Researcher: The target is macrophage migration inhibitory factor, and the binder is a nanobody.

Target sequence: MPTFTVCTNVCRDSMPDTLLSDLTKLLAKATGKPAEYIAIHIMPDQMMSFGDSTDPCAVCSLSSIGKIGGPQNKSYSKLLCDYLTKQMNIPANRVYINFHDLNPANVGWNGSTFA

Starting design: EVQLVESGGGVVQPGGSLRLSCAASGFTFDKYEMEWVRQAPGKGPEWVSSIDDDSDLKLYADSVKGRFTISRDNSKNTLYLQMNSLRPEDTALYYCARGFMYDDNDKYDDFQYSSQGTLVTVSS

Predicted structure:
């Protein structure tokens, strides 16, 4: 069930062709969740600022049923920020990632919930 | 003590190939992401490529995609960089670096760079 979203002012043309598959692999390994249940949503070319600057930045969220917590979130932050820096040239200090631990009853999929 | 020792650099003509090696010791190599970083004369460090602990995810800087291939042999604690179609702008001192630890303990201690590196010179 993990979902990962990236909202960024970086241009779509600056993104690697492998972006979606890279993030899927990274998150499957980091969360231990099957890749077929991971959804990635990238919103490039957005009107954004961070600290009153329009330099490259991103606002992200990672939602999951479980696998969200203090030590795990630090690991996710490092892995995801490192990827965004290396592949999208977004400095890690201009990235926020919101983490959401979801109740299975509050996630719908395939006409039902995960409860 | 963590040790990273690079080898395989040299002088090569444009279009040529080299294979760099990085011998690692003093840590559990097979649990870490590993990287290649280069520094050209008069410039700052440039990340080149990275590989996760089991070779499932390999990343490359745009400047080297399609020409360089990162690999590792966890049984020999060795990291490799196969460099093909070399260009004069690839001339740099190449370092290997230890990155993230892939373990149940989510604590990342530090990045470690070799202090020496291996020199690659691409010139006619």
């Amino acid at each position: 069930m993990p979902t990962f979203t990236v909202c960024t002012n970086v241009c779509r043309d600056s993104m690697p062709d492998t972006l979606l598959s890279d993030l899927t692999k990274l998150l499957a390994k980091a969360t231990g969740k099957p890749a077929e249940y991971i959804a990635i949503h990238i919103m490039p070319d957005q009107m954004m600022s961070f600290g009153d600057s329009t330099d490259p930045c991103a606002v992200c969220s990672l939602s999951s049923i479980g696998k969200i917590g203090g030590p795990q979130n630090k690991s996710y932050s490092k892995l995801l920020c490192d990827y965004l820096t290396k592949q999208m040239n977004i400095p890690a200090n201009r990235v926020y990632i919101n983490f959401h631990d979801l109740n299975p009853a509050n996630v719908g999929w395939n006409g039902s919930t995960f409860a | 003590e963590v040790q990273l020792v690079e080898s395989g650099g040299g002088v090569v003509q444009p279009g040529g190939s080299l294979r760099l090696s990085c011998a690692a010791s003093g840590f559990t190599f097979d649990k870490y992401e590993m990287e290649w970083v280069r520094q050209a004369p008069g410039k700052g460090p440039e990340w080149v490529s990275s590989i996760d602990d089991d070779s499932d995810l390999k990343l490359y800087a745009d400047s080297v995609k399609g020409r360089f291939t990162i690999s590792r042999d966890n049984s020999k604690n060795t990291l490799y960089l196969q460099m093909n179609s070399l260009r004069p702008e690839d001339t740099a001192l190449y370092y290997c670096a230890r990155g993230f630890m892939y373990d149940d303990n989510d604590k990342y201690d530090d990045f470690q760079y070799s202090s020496q590196g291996t020199l690659v010179t691409v010139s006619s």

How does this design sit on the target?

Modeller: The structures and effects on binding are all computed, so they are presumably reasonable guesses rather than measurements. Numbering runs sequentially along each chain, not by an antibody scheme.

The nanobody lies across a helical surface. Its Asp52, Asp53 and Asp54 form salt bridges with target Lys29. Its Glu33 and Glu35 pair with target Lys86 but also sit near the like-charged Asp82. Binder Phe100 and Tyr102 meet target Leu79 and nearby residues, while binder Trp47, Leu57 and Leu59 rest against target Lys86, Asp22 and Tyr83, respectively. This design is the current lead.

Researcher: What happens with D52Q and D53Q?

Modeller: Predicted affinity is about unchanged, and the current lead stays. Both glutamines touch target Lys29 without the old salt bridges, and binder Glu33 loses its bridge to target Lys86. New contacts may compensate: Gln52 hydrogen-bonds to the backbone of target Lys25, and binder Leu57 and Tyr102 pack more widely.

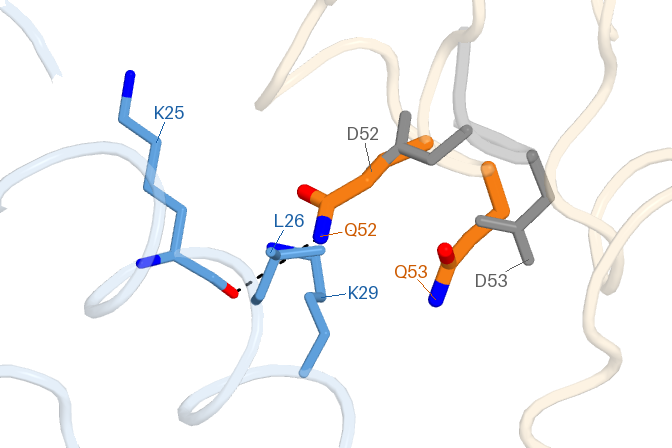
D52Q and D53Q, with old side chains in gray, new ones in orange, and target Lys25, Leu26 and Lys29 in blue. Each close-up shows one of several predicted models, with close polar atoms joined by dashes; the text goes by what most predictions agree on, which may be fewer bonds.

Researcher: And L57D with Y108V?

Modeller: Predicted affinity falls sharply, and the mutant has no reliable pose. Aspartate in place of Leu57 may be repelled by target Asp22. Valine cannot reproduce Tyr108's hydrogen bond to target Ser75 and offers less surface to Lys78. Either substitution could be responsible.

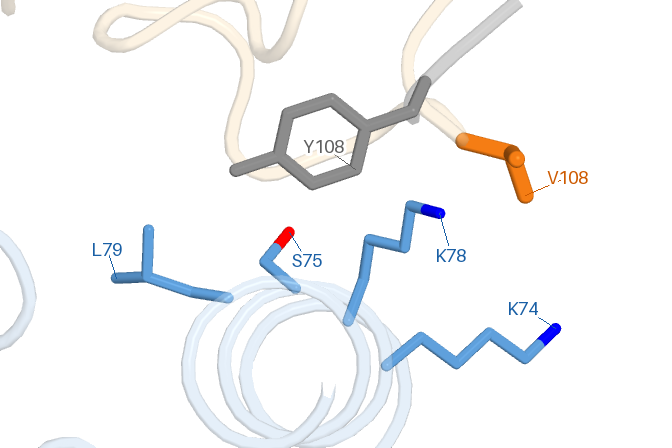
Y108V beside target Lys74, Ser75, Lys78 and Leu79.

Researcher: How about S50T and L59F?

Modeller: The predicted effect is negative. In the current lead, Ser50 grazes target Lys86 and Leu59 lies against target Tyr83. Both substitutions add bulk, so crowding is plausible, but the mutant's placement is too uncertain to show it.

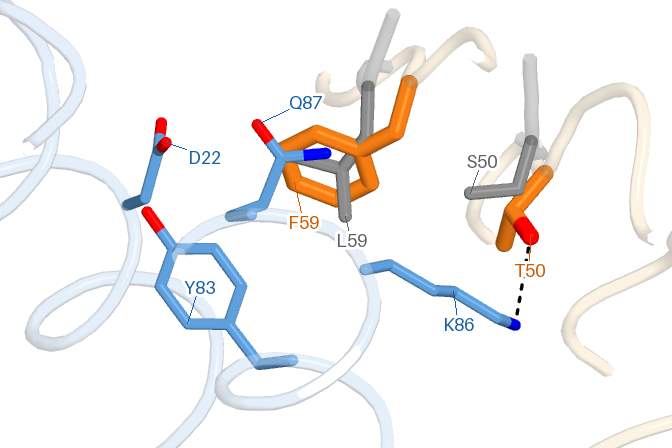
L59F and S50T with target Asp22, Tyr83, Lys86 and Gln87.

Researcher: What do E33F and D56L do?

Modeller: Predicted affinity rises, and this mutant becomes the current lead. Position 33 gives up its salt bridge to target Lys86, but it no longer holds a negative charge near Asp82, and its new ring packs against target Leu26 and Leu79. A hydrophobic side chain probably suits those leucines better. Position 56 only brushes target Lys25 before and after, though the pair leaves each substitution's share open.

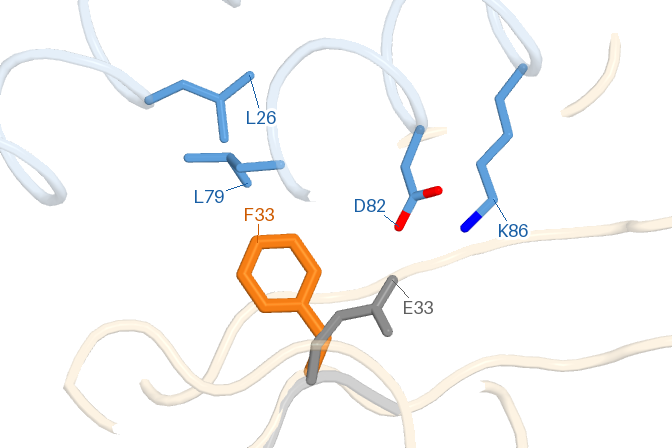
E33F among target Leu26, Leu79, Asp82 and Lys86.

Researcher: What about L57W with N105L?

Modeller: The predicted effect is strongly negative, with no dependable pose. Leu57 fits against target Asp22 and Leu26, where tryptophan may be too large. Replacing Asn105, which contacts target Pro71, could also contribute.

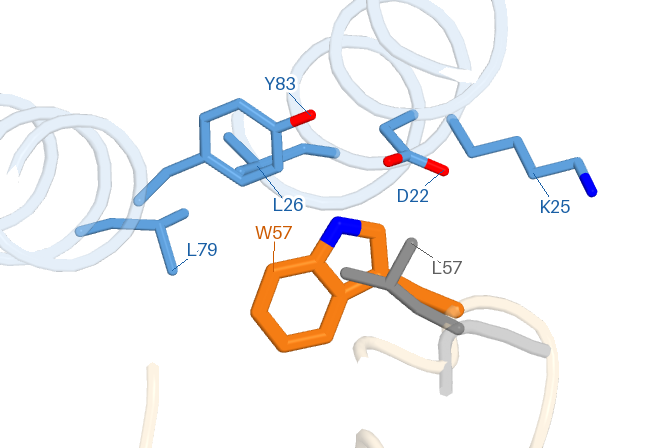
L57W near target Asp22, Lys25, Leu26 and Tyr83.

Researcher: And L59R with Y102V?

Modeller: Predicted affinity falls steeply. Leu59 normally meets target Tyr83, and Tyr102 spreads over target Lys29, Ala30 and Leu79. Adding charge at one site and removing the ring at the other probably disrupts that packing, although the mutant cannot be placed confidently.

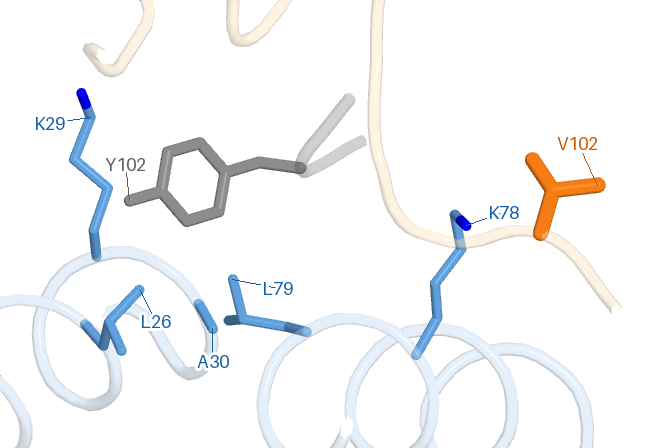
Y102V laid onto the earlier design's pose, with target Leu26, Lys29, Ala30 and Leu79.

Researcher: How do L57I and N105D fare?

Modeller: The predicted effect is roughly neutral, so neither is kept. Isoleucine retains the contact with target Leu26 and exchanges Asp22 for Lys25, suggesting that a similar aliphatic side chain fits here. Position 105 loses its contact with target Pro71 at no evident net cost.

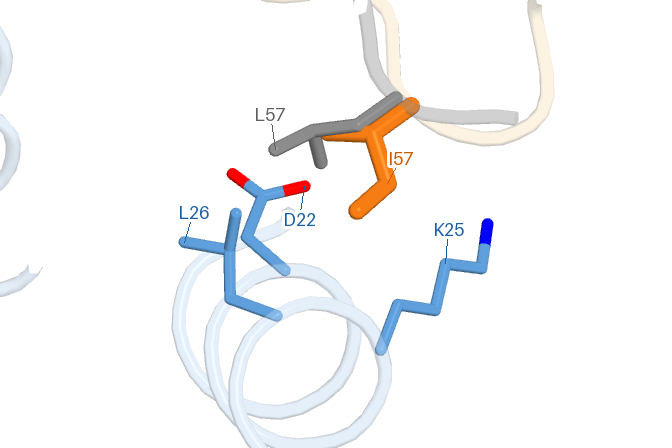
L57I alongside target Asp22, Lys25 and Leu26.

Researcher: What comes of E35D and F100L?

Modeller: Predicted affinity rises greatly, and both join the current lead. The shorter Asp35 preserves the salt bridge to target Lys86. Leu100 keeps the phenylalanine's contacts with target Lys78 and Leu79 and meets Asp82 instead of Ser75. Binder Leu56 also settles against target Lys25, and binder Tyr102 reaches target Leu26. Smaller side chains may let the surfaces fit more closely, but neither substitution can be credited alone.

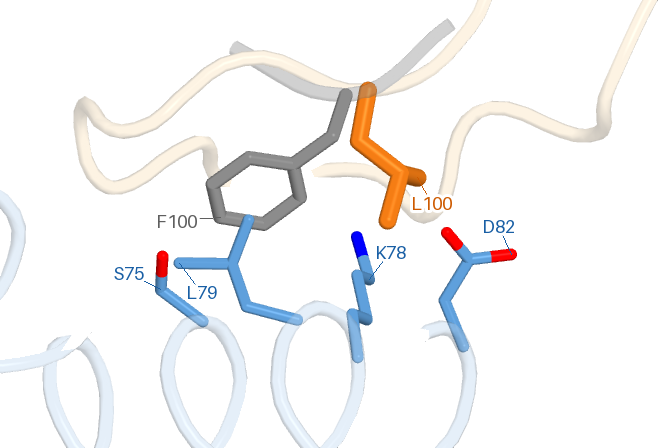
F100L with target Ser75, Lys78, Leu79 and Asp82.

Researcher: And D35S with D103I?

Modeller: There is a large fall in predicted affinity, and the pose becomes uncertain. Serine lacks the charge for Asp35's salt bridge with target Lys86, a plausible cause. Asp103 only skims target Ser75, but isoleucine there might alter the binder's loop.

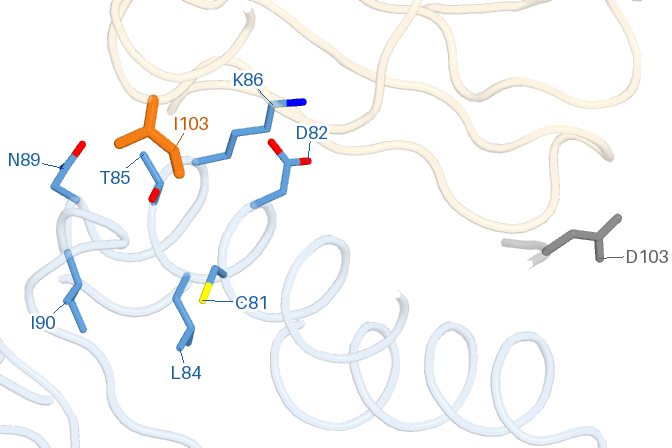
D103I laid onto the earlier design's pose, with target Asp82, Thr85, Lys86 and Asn89.

Researcher: What about L56H and L100H?

Modeller: Predicted affinity falls a long way. Leu56 rests on target Lys25, and Leu100 on target Lys78, Leu79 and Asp82. Polar histidine rings may be poor partners for leucine and the hydrocarbon stems of lysines, though no trustworthy pose confirms this.

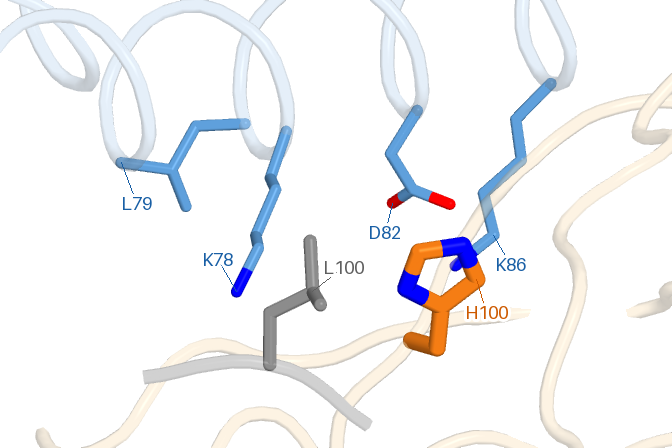
L100H laid onto the earlier design's pose, near target Lys78, Leu79, Asp82 and Lys86.

Researcher: How does the mutant with Y102Q and Y108D compare?

Modeller: Its predicted effect is heavily negative. Tyr102 covers target Leu26, Lys29, Ala30 and Leu79 and makes a backbone hydrogen bond with Ser75, whereas glutamine keeps only the Lys29 contact. Tyr108 has no steady partner in the current lead, and Asp108 gains a salt bridge to target Lys78. That apparently cannot make up for the lost packing.

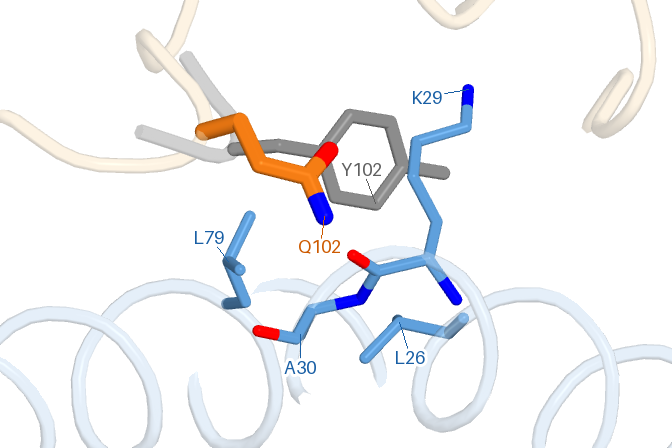
Y102Q beside target Leu26, Lys29, Ala30 and Leu79.

Researcher: And Y108F with F111V?

Modeller: Predicted affinity holds about level, and the current lead stands. Neither position touches the target consistently before or after, which probably explains the tolerance.

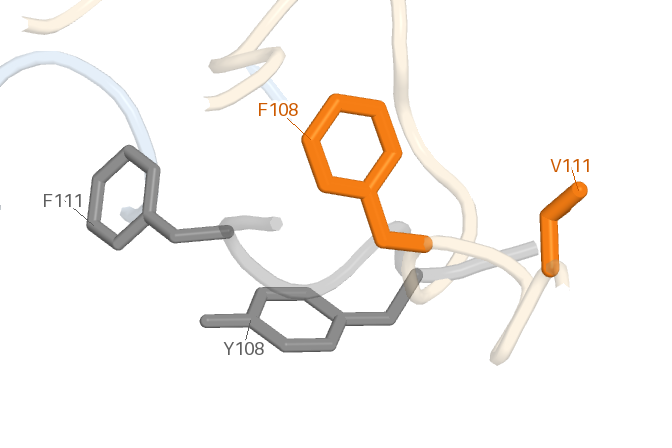
F111V and Y108F, with the old binder laid onto the new pose and no target residue close enough to draw.

Researcher: What do L56D and M101S give?

Modeller: The predicted effect is positive, making this mutant the current lead. Position 56 returns to aspartate, which now keeps leucine's packing against target Lys25 and adds a backbone hydrogen bond with it. That bond may help. Position 101 only grazes target Ser75 and Leu79 either way, so contacts do not reveal any contribution from serine.

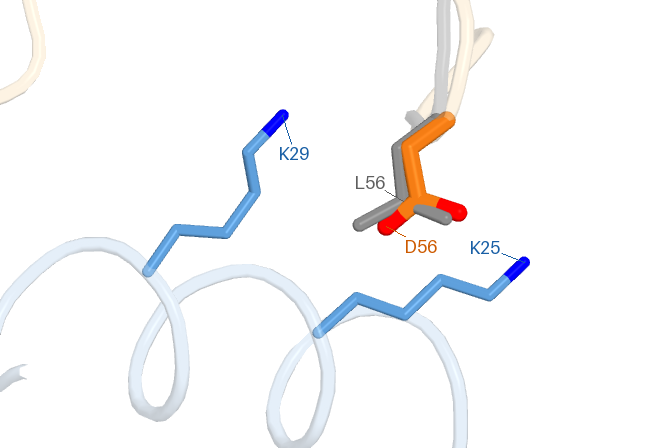
L56D next to target Lys25 and Lys29.

Researcher: What about L100F with Y102F?

Modeller: Predicted affinity falls sharply. Phe100 touches target Ser75 instead of Asp82, while Phe102 loses target Leu26 and the backbone hydrogen bond with Ser75. Binder Phe33 and Tyr108 pick up target Leu26 and Lys78, respectively, evidently without compensating. Extra bulk at 100, the missing hydroxyl at 102, or both may unsettle the loop.

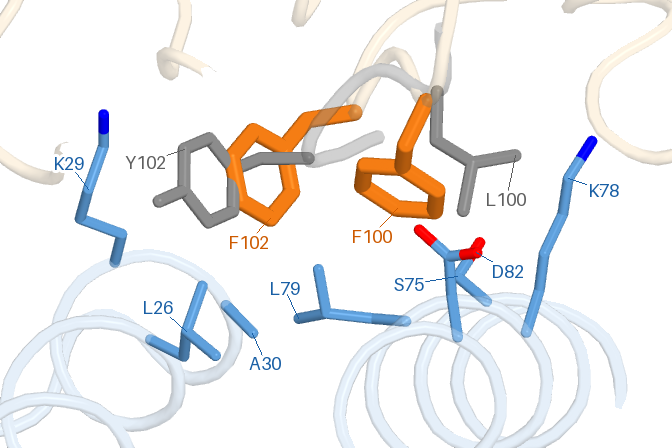
Y102F and L100F with target Leu26, Lys29, Ser75, Leu79 and Asp82.

Researcher: And L59H with D104N?

Modeller: The predicted effect is large and negative. Leu59 contacts target Tyr83 and Gln87, but histidine retains only Tyr83, and binder Asp56 loses its backbone hydrogen bond with target Lys25. Position 104 goes from no steady contact to a faint one with target Ser75. A poorer fit at 59 seems the likelier cause.

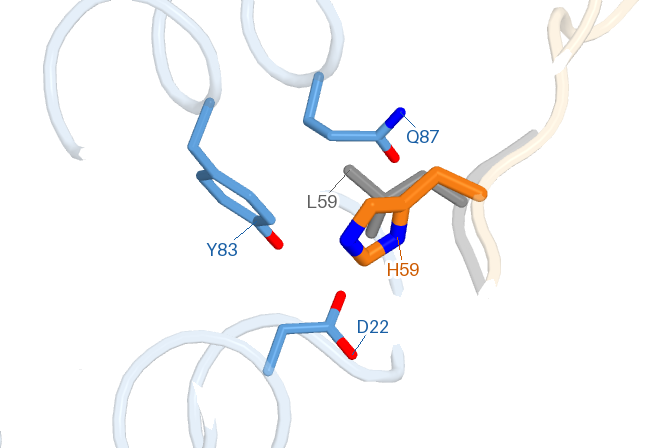
L59H near target Asp22, Tyr83 and Gln87.

Researcher: How do L57Q and Y102L fare?

Modeller: Predicted affinity falls far below the current lead's, with no convincing pose. Glutamine puts a polar group where Leu57 meets target Asp22 and Leu26. Leucine at 102, though hydrophobic, probably cannot span target Leu26, Lys29, Ala30 and Leu79 as tyrosine does.

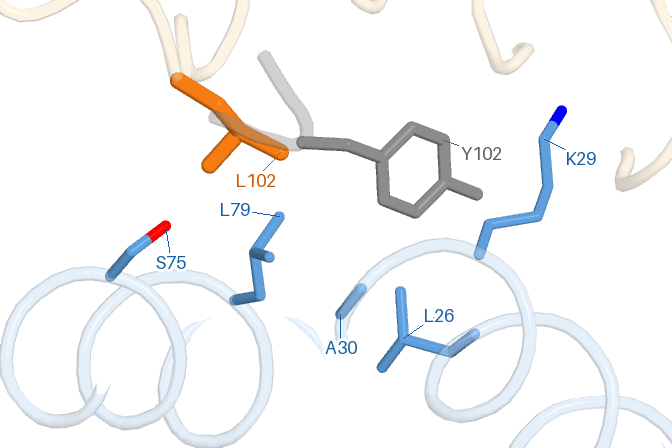
Y102L laid onto the earlier design's pose, among target Leu26, Lys29, Ala30, Ser75 and Leu79.

Researcher: What happens with S50R and Y102D?

Modeller: The predicted effect is severely negative, and the placement is unreliable. Ser50 hydrogen-bonds to target Lys86 in the current lead, so arginine would bring bulk and like charge to that lysine. Aspartate at 102 would replace a ring with a charge on a largely hydrophobic patch. Either could hurt.

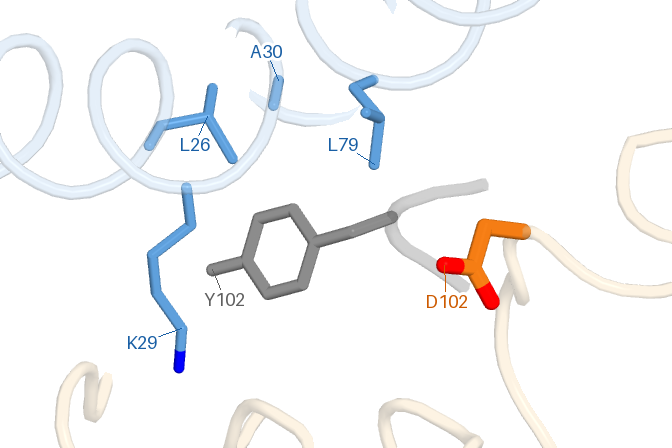
Y102D laid onto the earlier design's pose, beside target Leu26, Lys29, Ala30 and Leu79.

Researcher: And D52Q with S101A?

Modeller: Predicted affinity falls steeply, leaving no clear pose. Glutamine cannot keep Asp52's salt bridge to target Lys29, and alanine removes a hydroxyl from a residue that scarcely meets target Ser75 and Leu79. Since D52Q is tolerated alongside D53Q in the starting design, the contacts do not readily explain so large a fall.

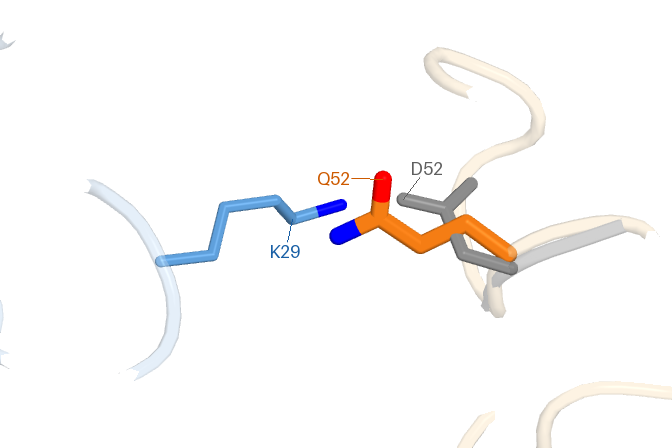
D52Q laid onto the earlier design's pose, with target Lys29.

Researcher: Which design ranks highest overall?

Modeller: The current lead does, with a predicted affinity far above that of the start. Its net substitutions are E33F, E35D, F100L and M101S, and its interface is modelled with confidence.

Final design: EVQLVESGGGVVQPGGSLRLSCAASGFTFDKYFMDWVRQAPGKGPEWVSSIDDDSDLKLYADSVKGRFTISRDNSKNTLYLQMNSLRPEDTALYYCARGLSYDDNDKYDDFQYSSQGTLVTVSS

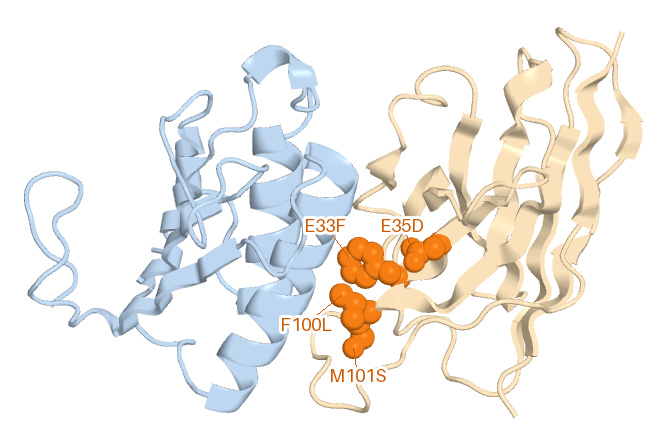
The whole final complex, with the target in pale blue, the binder in pale orange and side chains that differ from the start as orange spheres.

Researcher: So what does this target want from a binder?

Modeller: The predictions favor covering the hydrophobic patch around target Leu26 and Leu79 while pairing acids with the lysines beside it. On the binder, that means phenylalanine at 33, leucine or isoleucine at 57, leucine at 100 and tyrosine at 102, plus leucine at 59 against target Tyr83 and Gln87. Binder aspartates at 52, 53 and 54 meet target Lys29, and another at 56 meets Lys25. Binder Asp35, Ser50 and Trp47 hold target Lys86 through charge, a hydrogen bond and packing.

The predictions disfavor polar or bulky replacements for the binder's leucines at 57, 59 and 100, loss of the acid at 35, and larger residues at 50. Every mutant replacing Tyr102 has much lower predicted affinity, whereas positions 105, 108 and 111 tolerate some change. Because the substitutions come in pairs, each single-position preference remains an inference.